The target is the urease accessory protein UreE from Marinobacterium.

Target sequence: MFEVHERLGTHCHEPVVAKVTLTHDQRDRGRLKLTSDTGEEVRVFLERGKPLLVGEYLKSVCGRHLQVEGAQEEVLEAGCDDWRTFARACYHLGNRHVRIEVGDRWLRIKPDHVLEEMLQLLGLETRQCEAVFMPESGAYAHGHHHHDH

Starting binder sequence: QRRSERRRRNFRRYFREYMRLYYRLPEKERRRFYREFYRMYGRNPEDNSKFHFYDVFYEAYHIVQRQAQEEEEDEEEAEMRAARHHHHHHHH

Predicted complex (target, then binder):
């Protein structure tokens, strides 16, 4: 069993003994019970409001390290060739507190028929696919963390 | 006139889809959504220019989902702590 109280960031070169493959919703939890890729139980006790990063290293109280992987999950992808149209779509989704993954004139959200219709009406082409969903963090997510312990 | 009629038809359609999402929530979360939605929207539901229905719906839905997640996390933590205590003291 792994008991995790500590995050090590994405730049740790320590050997890992197990991986956990997590959806975005799972990465967004501070209290979580999981099963690792080796079948061992993992219990997570971390600060709420700080989603785990894909590729992040975790330290168990026993001294062993794990790595977070992103799970493939259903997403709605939308895109267009026009930057103004794309920017307007991001604005309207953000105004509705929708978590969006932002790319070069494409975005991803969790599947939602109502939002899909809105995006199409704004001029974006949509499709449903599977991806590791990595939405944008808040603009100030890193600015108030001066204690990296 | 036509624009007004088309706007009313679109509202009814989207409202039905939103109510489908609403009824997928467990009963406890539906009651919380109802309170949050009416707190934000229900004082003047006919004035869509000031309180856009879609924005209020998604805000209320987000609040309720966050609250449910925090409660699930609290329950999970309690279970993990109880299992650790039980493992050390009761399986021997």
């Amino acid at each position: 069993m792994f008991e995790v109280h500590e995050r090590l960031g994405t730049h740790c070169h320590e050997p890992v003994v197990a991986k956990v493959t997590l959806t975005h919703d799972q990465r967004d939890r501070g209290r979580l019970k999981l099963t690792s890729d080796t079948g061992e139980e993992v219990r997570v006790f971390l600060e709420r409001g700080k989603p785990l990063l894909v590729g992040e290293y975790l330290k168990s109280v026993c001294g062993r390290h794990l790595q977070v992987e992103g799970a493939q999950e259903e997403v709605l992808e939308a895109g267009c060739d026009d930057w103004r149209t794309f920017a307007r779509a991001c604005y309207h989704l953000g105004n509705r507190h929708v978590r969006i993954e932002v790319g070069d004139r494409w975005l991803r959200i969790k599947p939602d028929h109502v939002l899909e219709e809105m995006l199409q009406l704004l001029g974006l082409e949509t499709r449903q696919c599977e991806a590791v969903f990595m939405p944008e963090s808040g603009a100030y997510a890193h600015g108030h963390h001066h204690h990296d312990h | 006139q036509r624009r007004s009629e088309r706007r009313r038809r679109n509202f009814r359609r989207y409202f039905r889809e939103y109510m489908r999402l609403y009824y997928r929530l467990p009963e406890k979360e539906r009651r919380r959504f109802y309170r949050e939605f009416y707190r934000m929207y229900g004082r003047n539901p006919e004035d869509n220019s000031k309180f856009h229905f879609y924005d209020v719906f998604y805000e209320a839905y987000h609040i309720v989902q966050r609250q449910a997640q925090e409660e699930e996390e609290d329950e999970e933590e309690a279970e993990m702590r109880a299992a650790r205590h039980h493992h050390h003291h009761h399986h021997h």

Every structure and binding outcome here is predicted, and none has been measured.

The first design changes Phe51Glu and His62Tyr in the binder's third helix, and it ranks higher than the start. Tyr62 rests against the target's His97, which histidine only grazed, while Glu51 edges toward the target's Arg96. Binder Tyr54 also settles against the target's Val114. The larger ring at 62 may help, though the two changes cannot be separated. Both are carried forward.

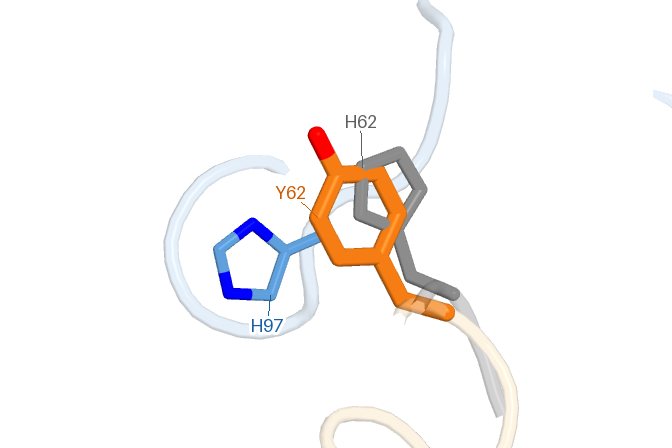
His62Tyr beside the target's His97, with the old side chain gray, the new one orange and target residues blue. Throughout, dashed lines are the polar contacts of just the one model drawn; only those that persist from model to model count as bonds in the text.

With Glu73His and Glu77Arg, further along that helix, computed binding goes down sharply. Glu73 had hydrogen-bonded to the target's backbone at Gly30 and Arg31, and the two glutamates formed salt bridges with its Arg48 and, for Glu77, Arg31. The variant has no reliable placement, plausibly because this arginine-rich patch needs negative partners. Both changes are dropped.

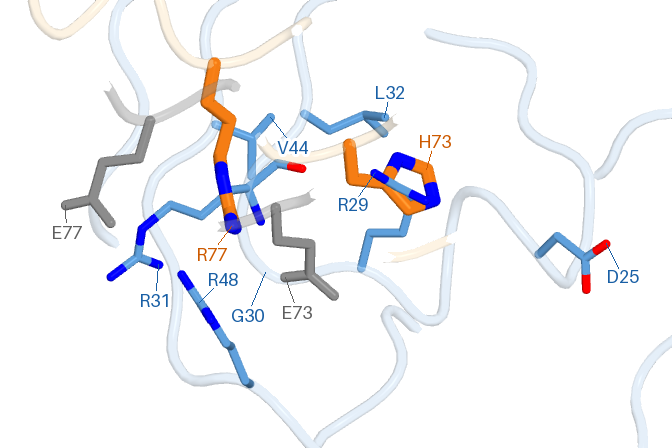
Glu73His and Glu77Arg, laid onto the earlier design's pose, near the target's Arg29, Gly30, Arg31 and Arg48.

Glu51Asp leaves predicted affinity about the same. The shorter acid forms a salt bridge with the target's Arg96, which glutamate only brushed, but the new pairing brings no evident benefit. Glu51 stays.

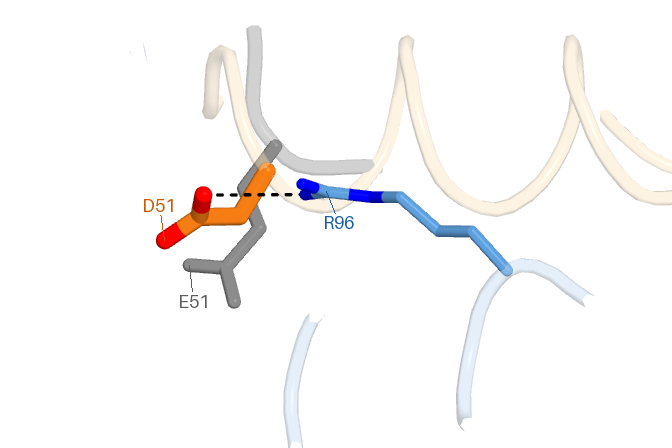
Glu51Asp next to the target's Arg96.

A design combining Arg20Leu in the first helix with Gln69Asp, Glu70Ala and Arg84Lys in the third ranks level with the best design so far. Leu20 gives up a hydrogen bond to the target's His113, and Asp69 trades one to the backbone of its Asp28 for a salt bridge with its Arg29. Position 70 remains peripheral, and Lys84 still pairs with the target's Glu3. Gains and losses may cancel, and none of these changes is kept.

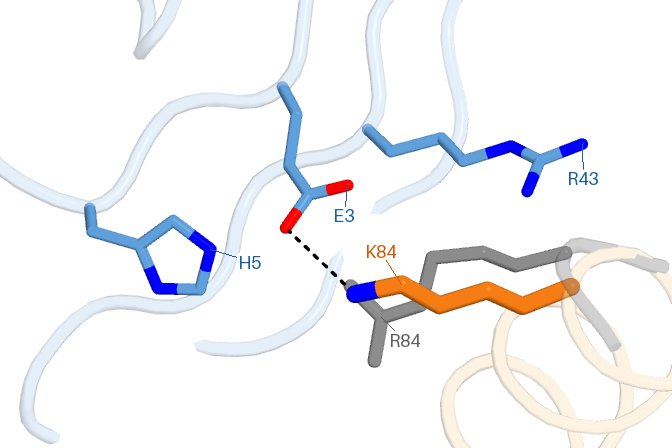
Arg84Lys with the target's Glu3, His5 and Arg43.

Glu59Lys, in the third helix, raises predicted affinity. Lysine lies against the target's His97 as glutamate did, but without the hydrogen bond. Binder Arg66 gains a salt bridge to the target's Asp28, while also approaching its like-charged Arg99. These mixed shifts do not clearly explain the gain. Lys59 is kept.

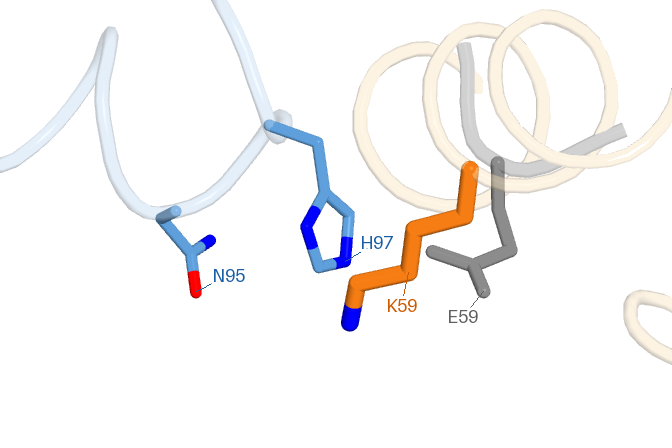
Glu59Lys beside the target's Asn95 and His97.

Tyr18His in the first helix, together with Tyr58Met, Asp74Asn and Glu79Arg in the third, ranks far lower. No dependable complex is predicted. Tyr58 had covered the target's Arg96, Val114 and Leu115 and hydrogen-bonded to its Asp112, a combination methionine is ill suited to reproduce. Tyr18 also lay on that valine, Asp74 paired with the target's Arg48, and Glu79 skimmed its Lys33. Any of these losses could contribute, and the set is discarded.

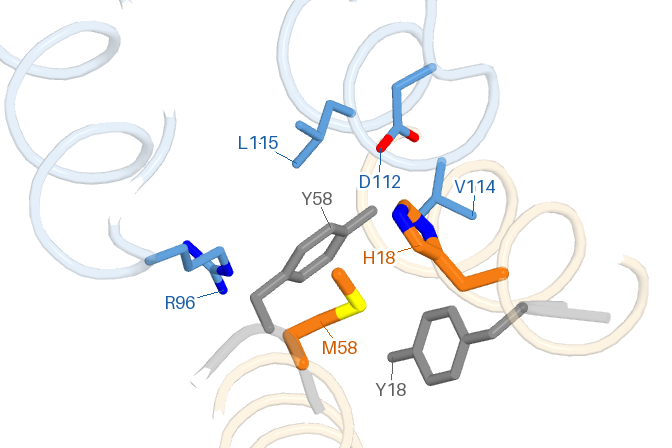
Tyr58Met and Tyr18His, laid onto the earlier design's pose, near the target's Arg96, Asp112, Val114 and Leu115.

Computed binding also goes down steeply with Tyr58Leu and Glu73Trp. Again the binder cannot be placed with confidence. Leucine lacks the hydroxyl that reached the target's Asp112, and bulky, neutral tryptophan cannot replace a carboxylate held between the target's Arg48 and the backbone of its Gly30 and Arg31. Either could be responsible, and neither is kept.

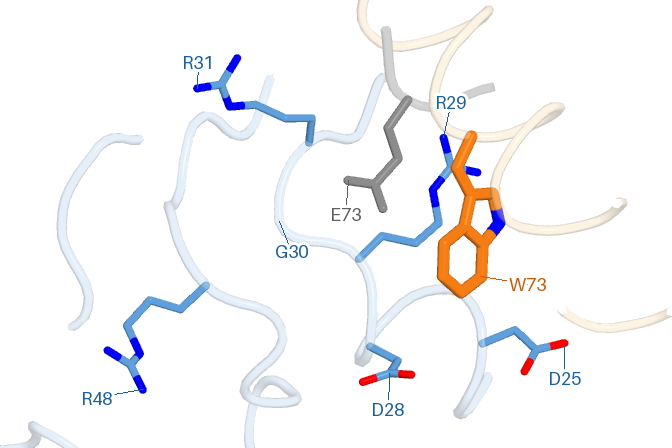
Glu73Trp among the target's Asp28, Arg29, Gly30, Arg31 and Arg48.

Asn10Arg and Glu17Tyr in the first helix, with Glu76Leu and Glu77Asp in the third, give a design that ranks higher. Tyr17 spreads across the target's Asp112, His113 and Val114 and hydrogen-bonds to the aspartate, where glutamate had a backbone hydrogen bond with the histidine. Arg10 just reaches the target's Glu117, which binder Arg13 and Tyr14 now engage. Leu76 adds the target's Arg31 to its contacts with Leu32 and Lys33. Asp77 holds the salt bridge to that arginine but lets go of the target's Phe45 and Arg48. Broader packing at 17 and 76 is a plausible source of the gain, and all four changes go forward.

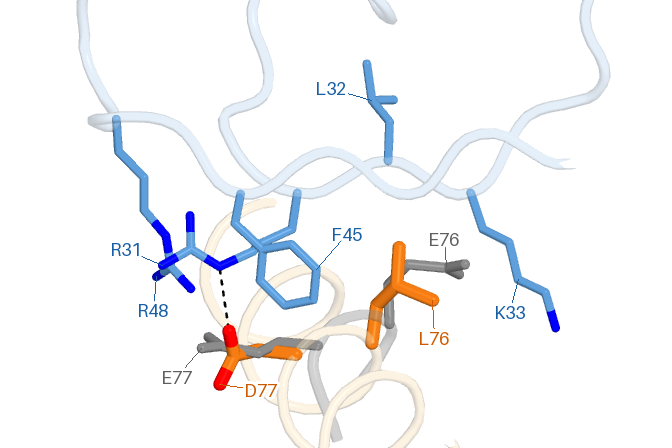
Glu77Asp and Glu76Leu against the target's Arg31, Leu32, Lys33, Phe45 and Arg48.

Arg66Lys, midway along the third helix, makes no real difference to computed binding. Both side chains form a salt bridge with the target's Asp28, which suggests that either positive group will serve. Arg66 remains.

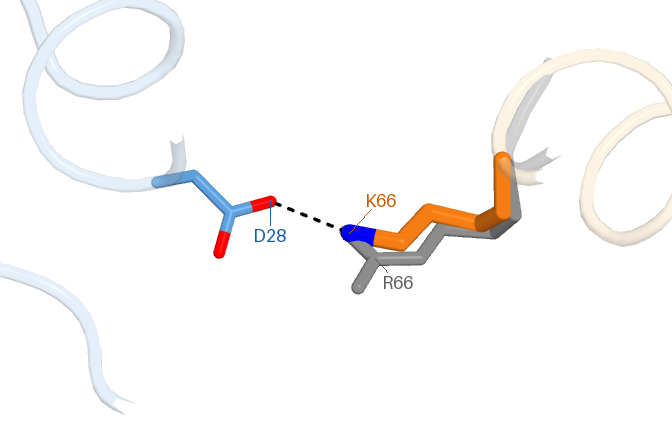
Arg66Lys facing the target's Asp28.

Predicted affinity is much lower for Arg20Val, Tyr58Leu, Asp74Glu and Leu76Ile together. Leu58 still meets the target's Arg96 and Leu115 but loses its Asp112. Glu74, despite having the same charge as aspartate, fails to pair with the target's Arg48, and Ile76 loses contact with its Leu32. Val20 forfeits only a faint touch on the target's His113. The damage probably lies among the third-helix changes, and the whole set is dropped.

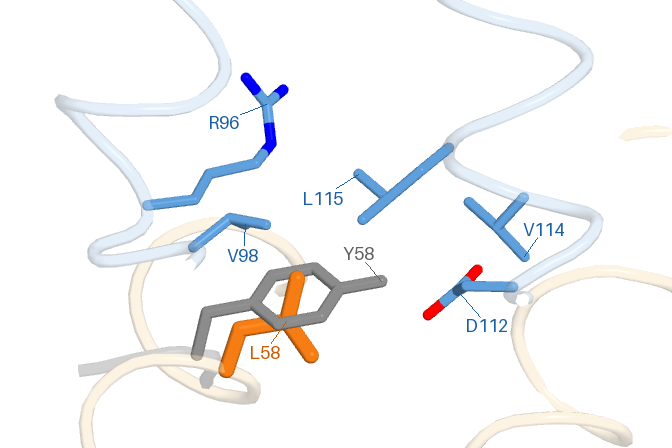
Tyr58Leu near the target's Arg96, Asp112, Val114 and Leu115.

Tyr18Leu, alone in the first helix, ranks higher. Both residues sit against the target's Val114, and a smaller, wholly nonpolar side chain may fit it better. Elsewhere binder Glu51 gains a salt bridge to the target's Arg96, and binder Tyr17 loses its hydrogen bond to the target's Asp112. Leu18 joins the best design so far.

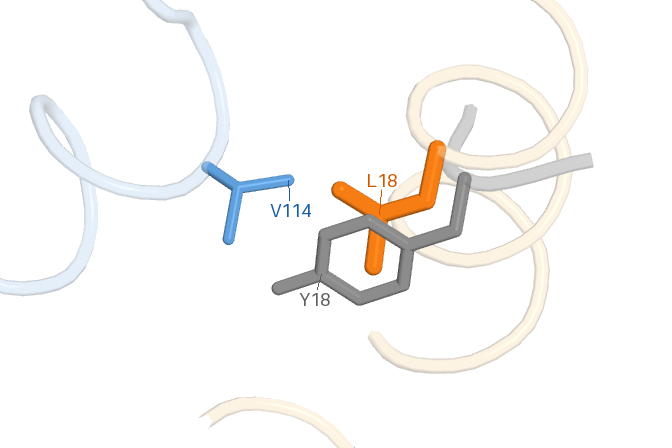
Tyr18Leu against the target's Val114.

Computed binding holds steady with Arg81Asn, late in the third helix. Asparagine removes a positive charge from beside the target's Arg31 but also gives up most of the contact with its Phe45, so the effects may offset each other. Arg81 stays.

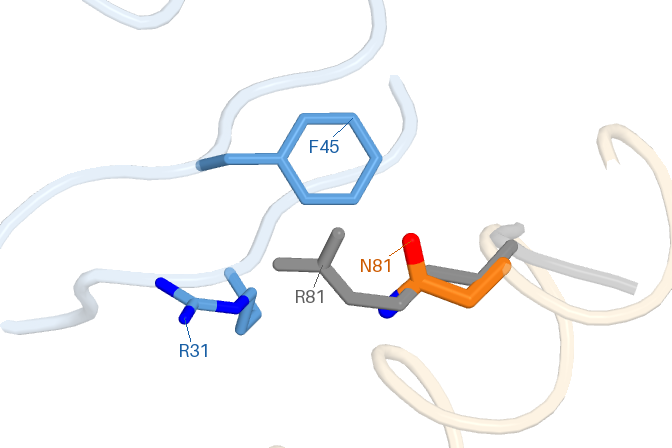
Arg81Asn near the target's Arg31 and Phe45.

Tyr22Phe ranks about the same as well. Neither ring at this first-helix position makes lasting contact with the target, so the hydroxyl has no partner there to lose. The salt bridge from binder Glu51 to the target's Arg96 lapses without apparent cost. Tyr22 is retained.

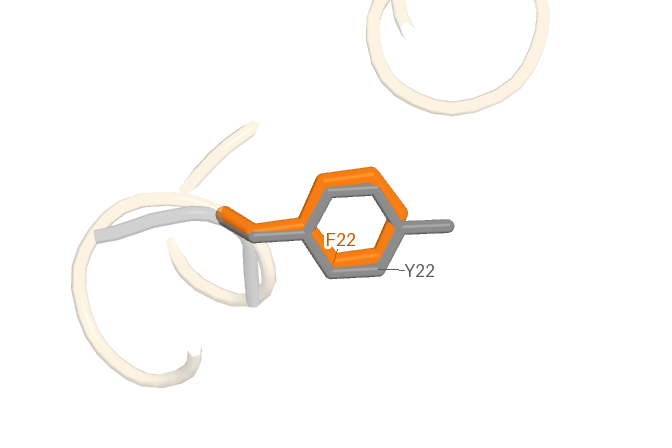
Tyr22Phe, with no target residue close enough to be drawn.

Computed binding goes up with Leu21Lys in the first helix and Tyr54Ile in the third. Lys21 only grazes the target's Asp112, as leucine did, though its charge should suit that neighbor. Ile54 lightly touches the target's Arg96, as tyrosine did, and now its Val114 too. Binder Glu79 gains a salt bridge to the target's Lys33, while binder Glu51 loses its own. Such slight contacts leave the cause unclear. Both changes are carried forward.

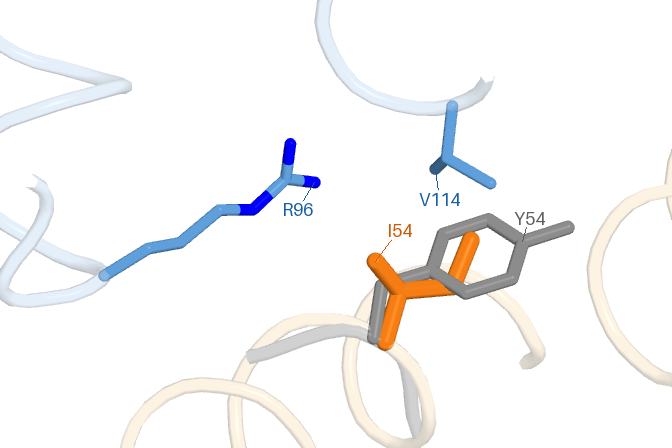
Tyr54Ile near the target's Arg96 and Val114.

The combination of Arg13Tyr, Tyr58Leu, Lys59Arg and Glu79Tyr ranks far lower. The new tyrosines give up salt bridges to the target's Glu117 and Lys33, and Arg59 shifts from the target's Asn95 toward its Arg96. Leu58 loses the hydrogen bond to the target's Asp112 and makes only glancing contact with the patch tyrosine filled. Binder Leu18 and Tyr62 lose their packing too. This again points to Tyr58, although its effect is not isolated. Nothing is kept.

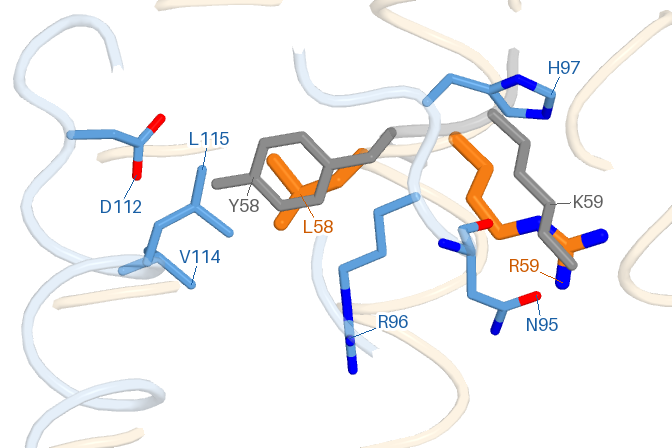
Tyr58Leu and Lys59Arg near the target's Asn95, Arg96, His97, Asp112, Val114 and Leu115.

Predicted affinity is essentially unchanged by Arg2Glu and Ala82Gly. These positions, early in the first helix and late in the third, have no stable contact with the target before or after, which probably explains the tolerance. Neither change is adopted.

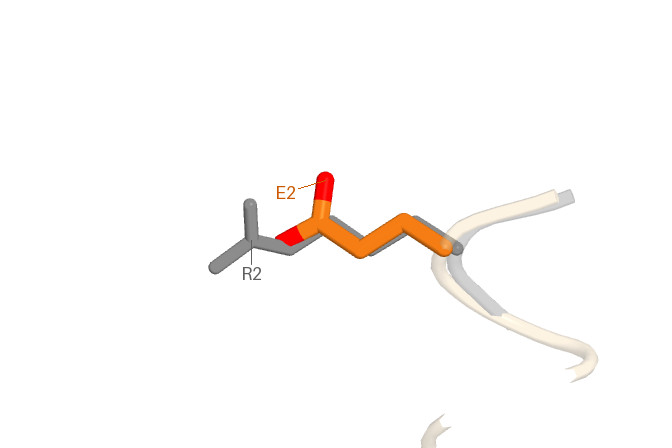
Arg2Glu, with no target residue near enough to be drawn.

Tyr14Asp, in the first helix, ranks on a par with the best design so far. Aspartate still touches the target's Val114 but replaces a hydrogen bond to its Glu117 with a nearby like charge. The contacts do not explain why this costs so little. Tyr14 stays.

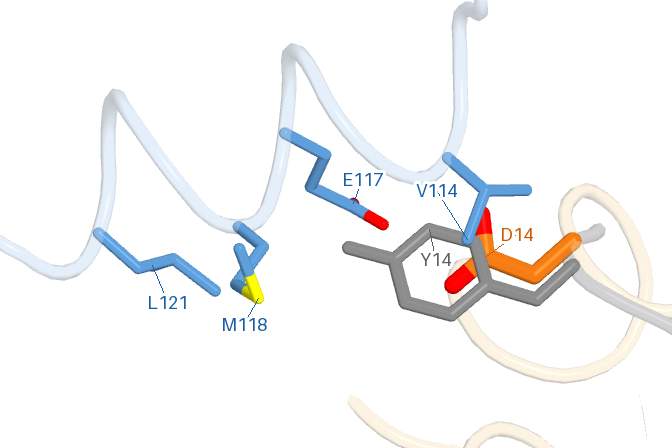
Tyr14Asp near the target's Val114, Glu117, Met118 and Leu121.

Glu70Asp, in the third helix, leaves computed binding about where it was. A faint contact with the target's Arg48 becomes a backbone hydrogen bond, apparently of little value. Glu70 is retained.

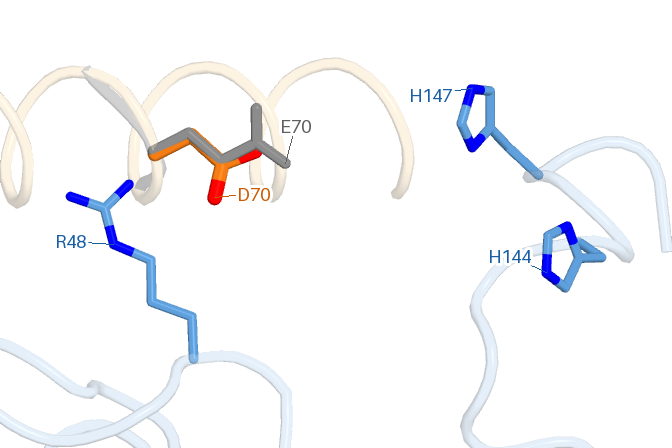
Glu70Asp with the target's Arg48, His144 and His147.

The best design overall carries Asn10Arg, Glu17Tyr, Tyr18Leu, Leu21Lys, Phe51Glu, Tyr54Ile, Glu59Lys, His62Tyr, Glu76Leu and Glu77Asp. It ranks far higher than the start, and its interface is predicted with confidence.

Final binder sequence: QRRSERRRRRFRRYFRYLMRKYYRLPEKERRRFYREFYRMYGRNPEDNSKEHFIDVFYKAYYIVQRQAQEEEEDELDAEMRAARHHHHHHHH

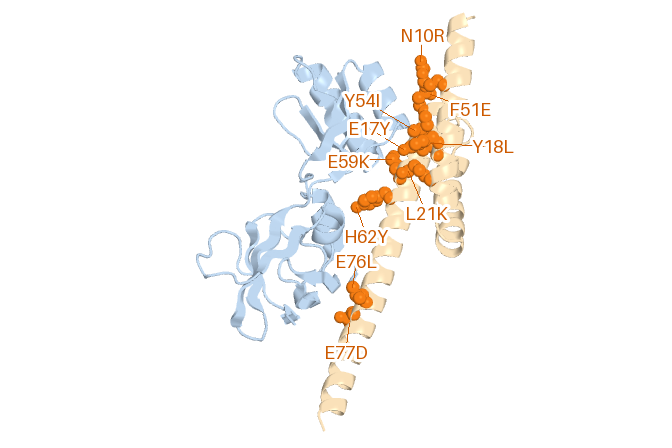
The whole final complex, with the target pale blue, the binder pale orange and side chains that differ from the start as orange spheres.

The predictions favor a binder that covers two patches. At the target's Arg96, Asp112, Val114 and Leu115, they favor tyrosine at binder position 58, offering both a ring and a hydrogen bond, with Tyr17 and nonpolar Leu18 alongside. Binder Lys59 and Tyr62 lie over the target's His97. Single changes support leucine over tyrosine at 18 and lysine over glutamate at 59.

At the target's Arg29, Arg31 and Arg48, the predictions favor acids, especially binder Glu73, Asp74 and an acid at 77. Nonpolar Leu76 and Met80 pack against the neighboring target strands. Positive side chains at binder positions 13, 66 and 84 meet the target's Glu117, Asp28 and Glu3.

The changes to avoid are replacing Tyr58 and disturbing the acids at 73 and 74. Every design that did so has much lower predicted affinity, though none made such a change alone. Adding polar contacts at peripheral binder positions such as 51 and 70 brings little predicted benefit.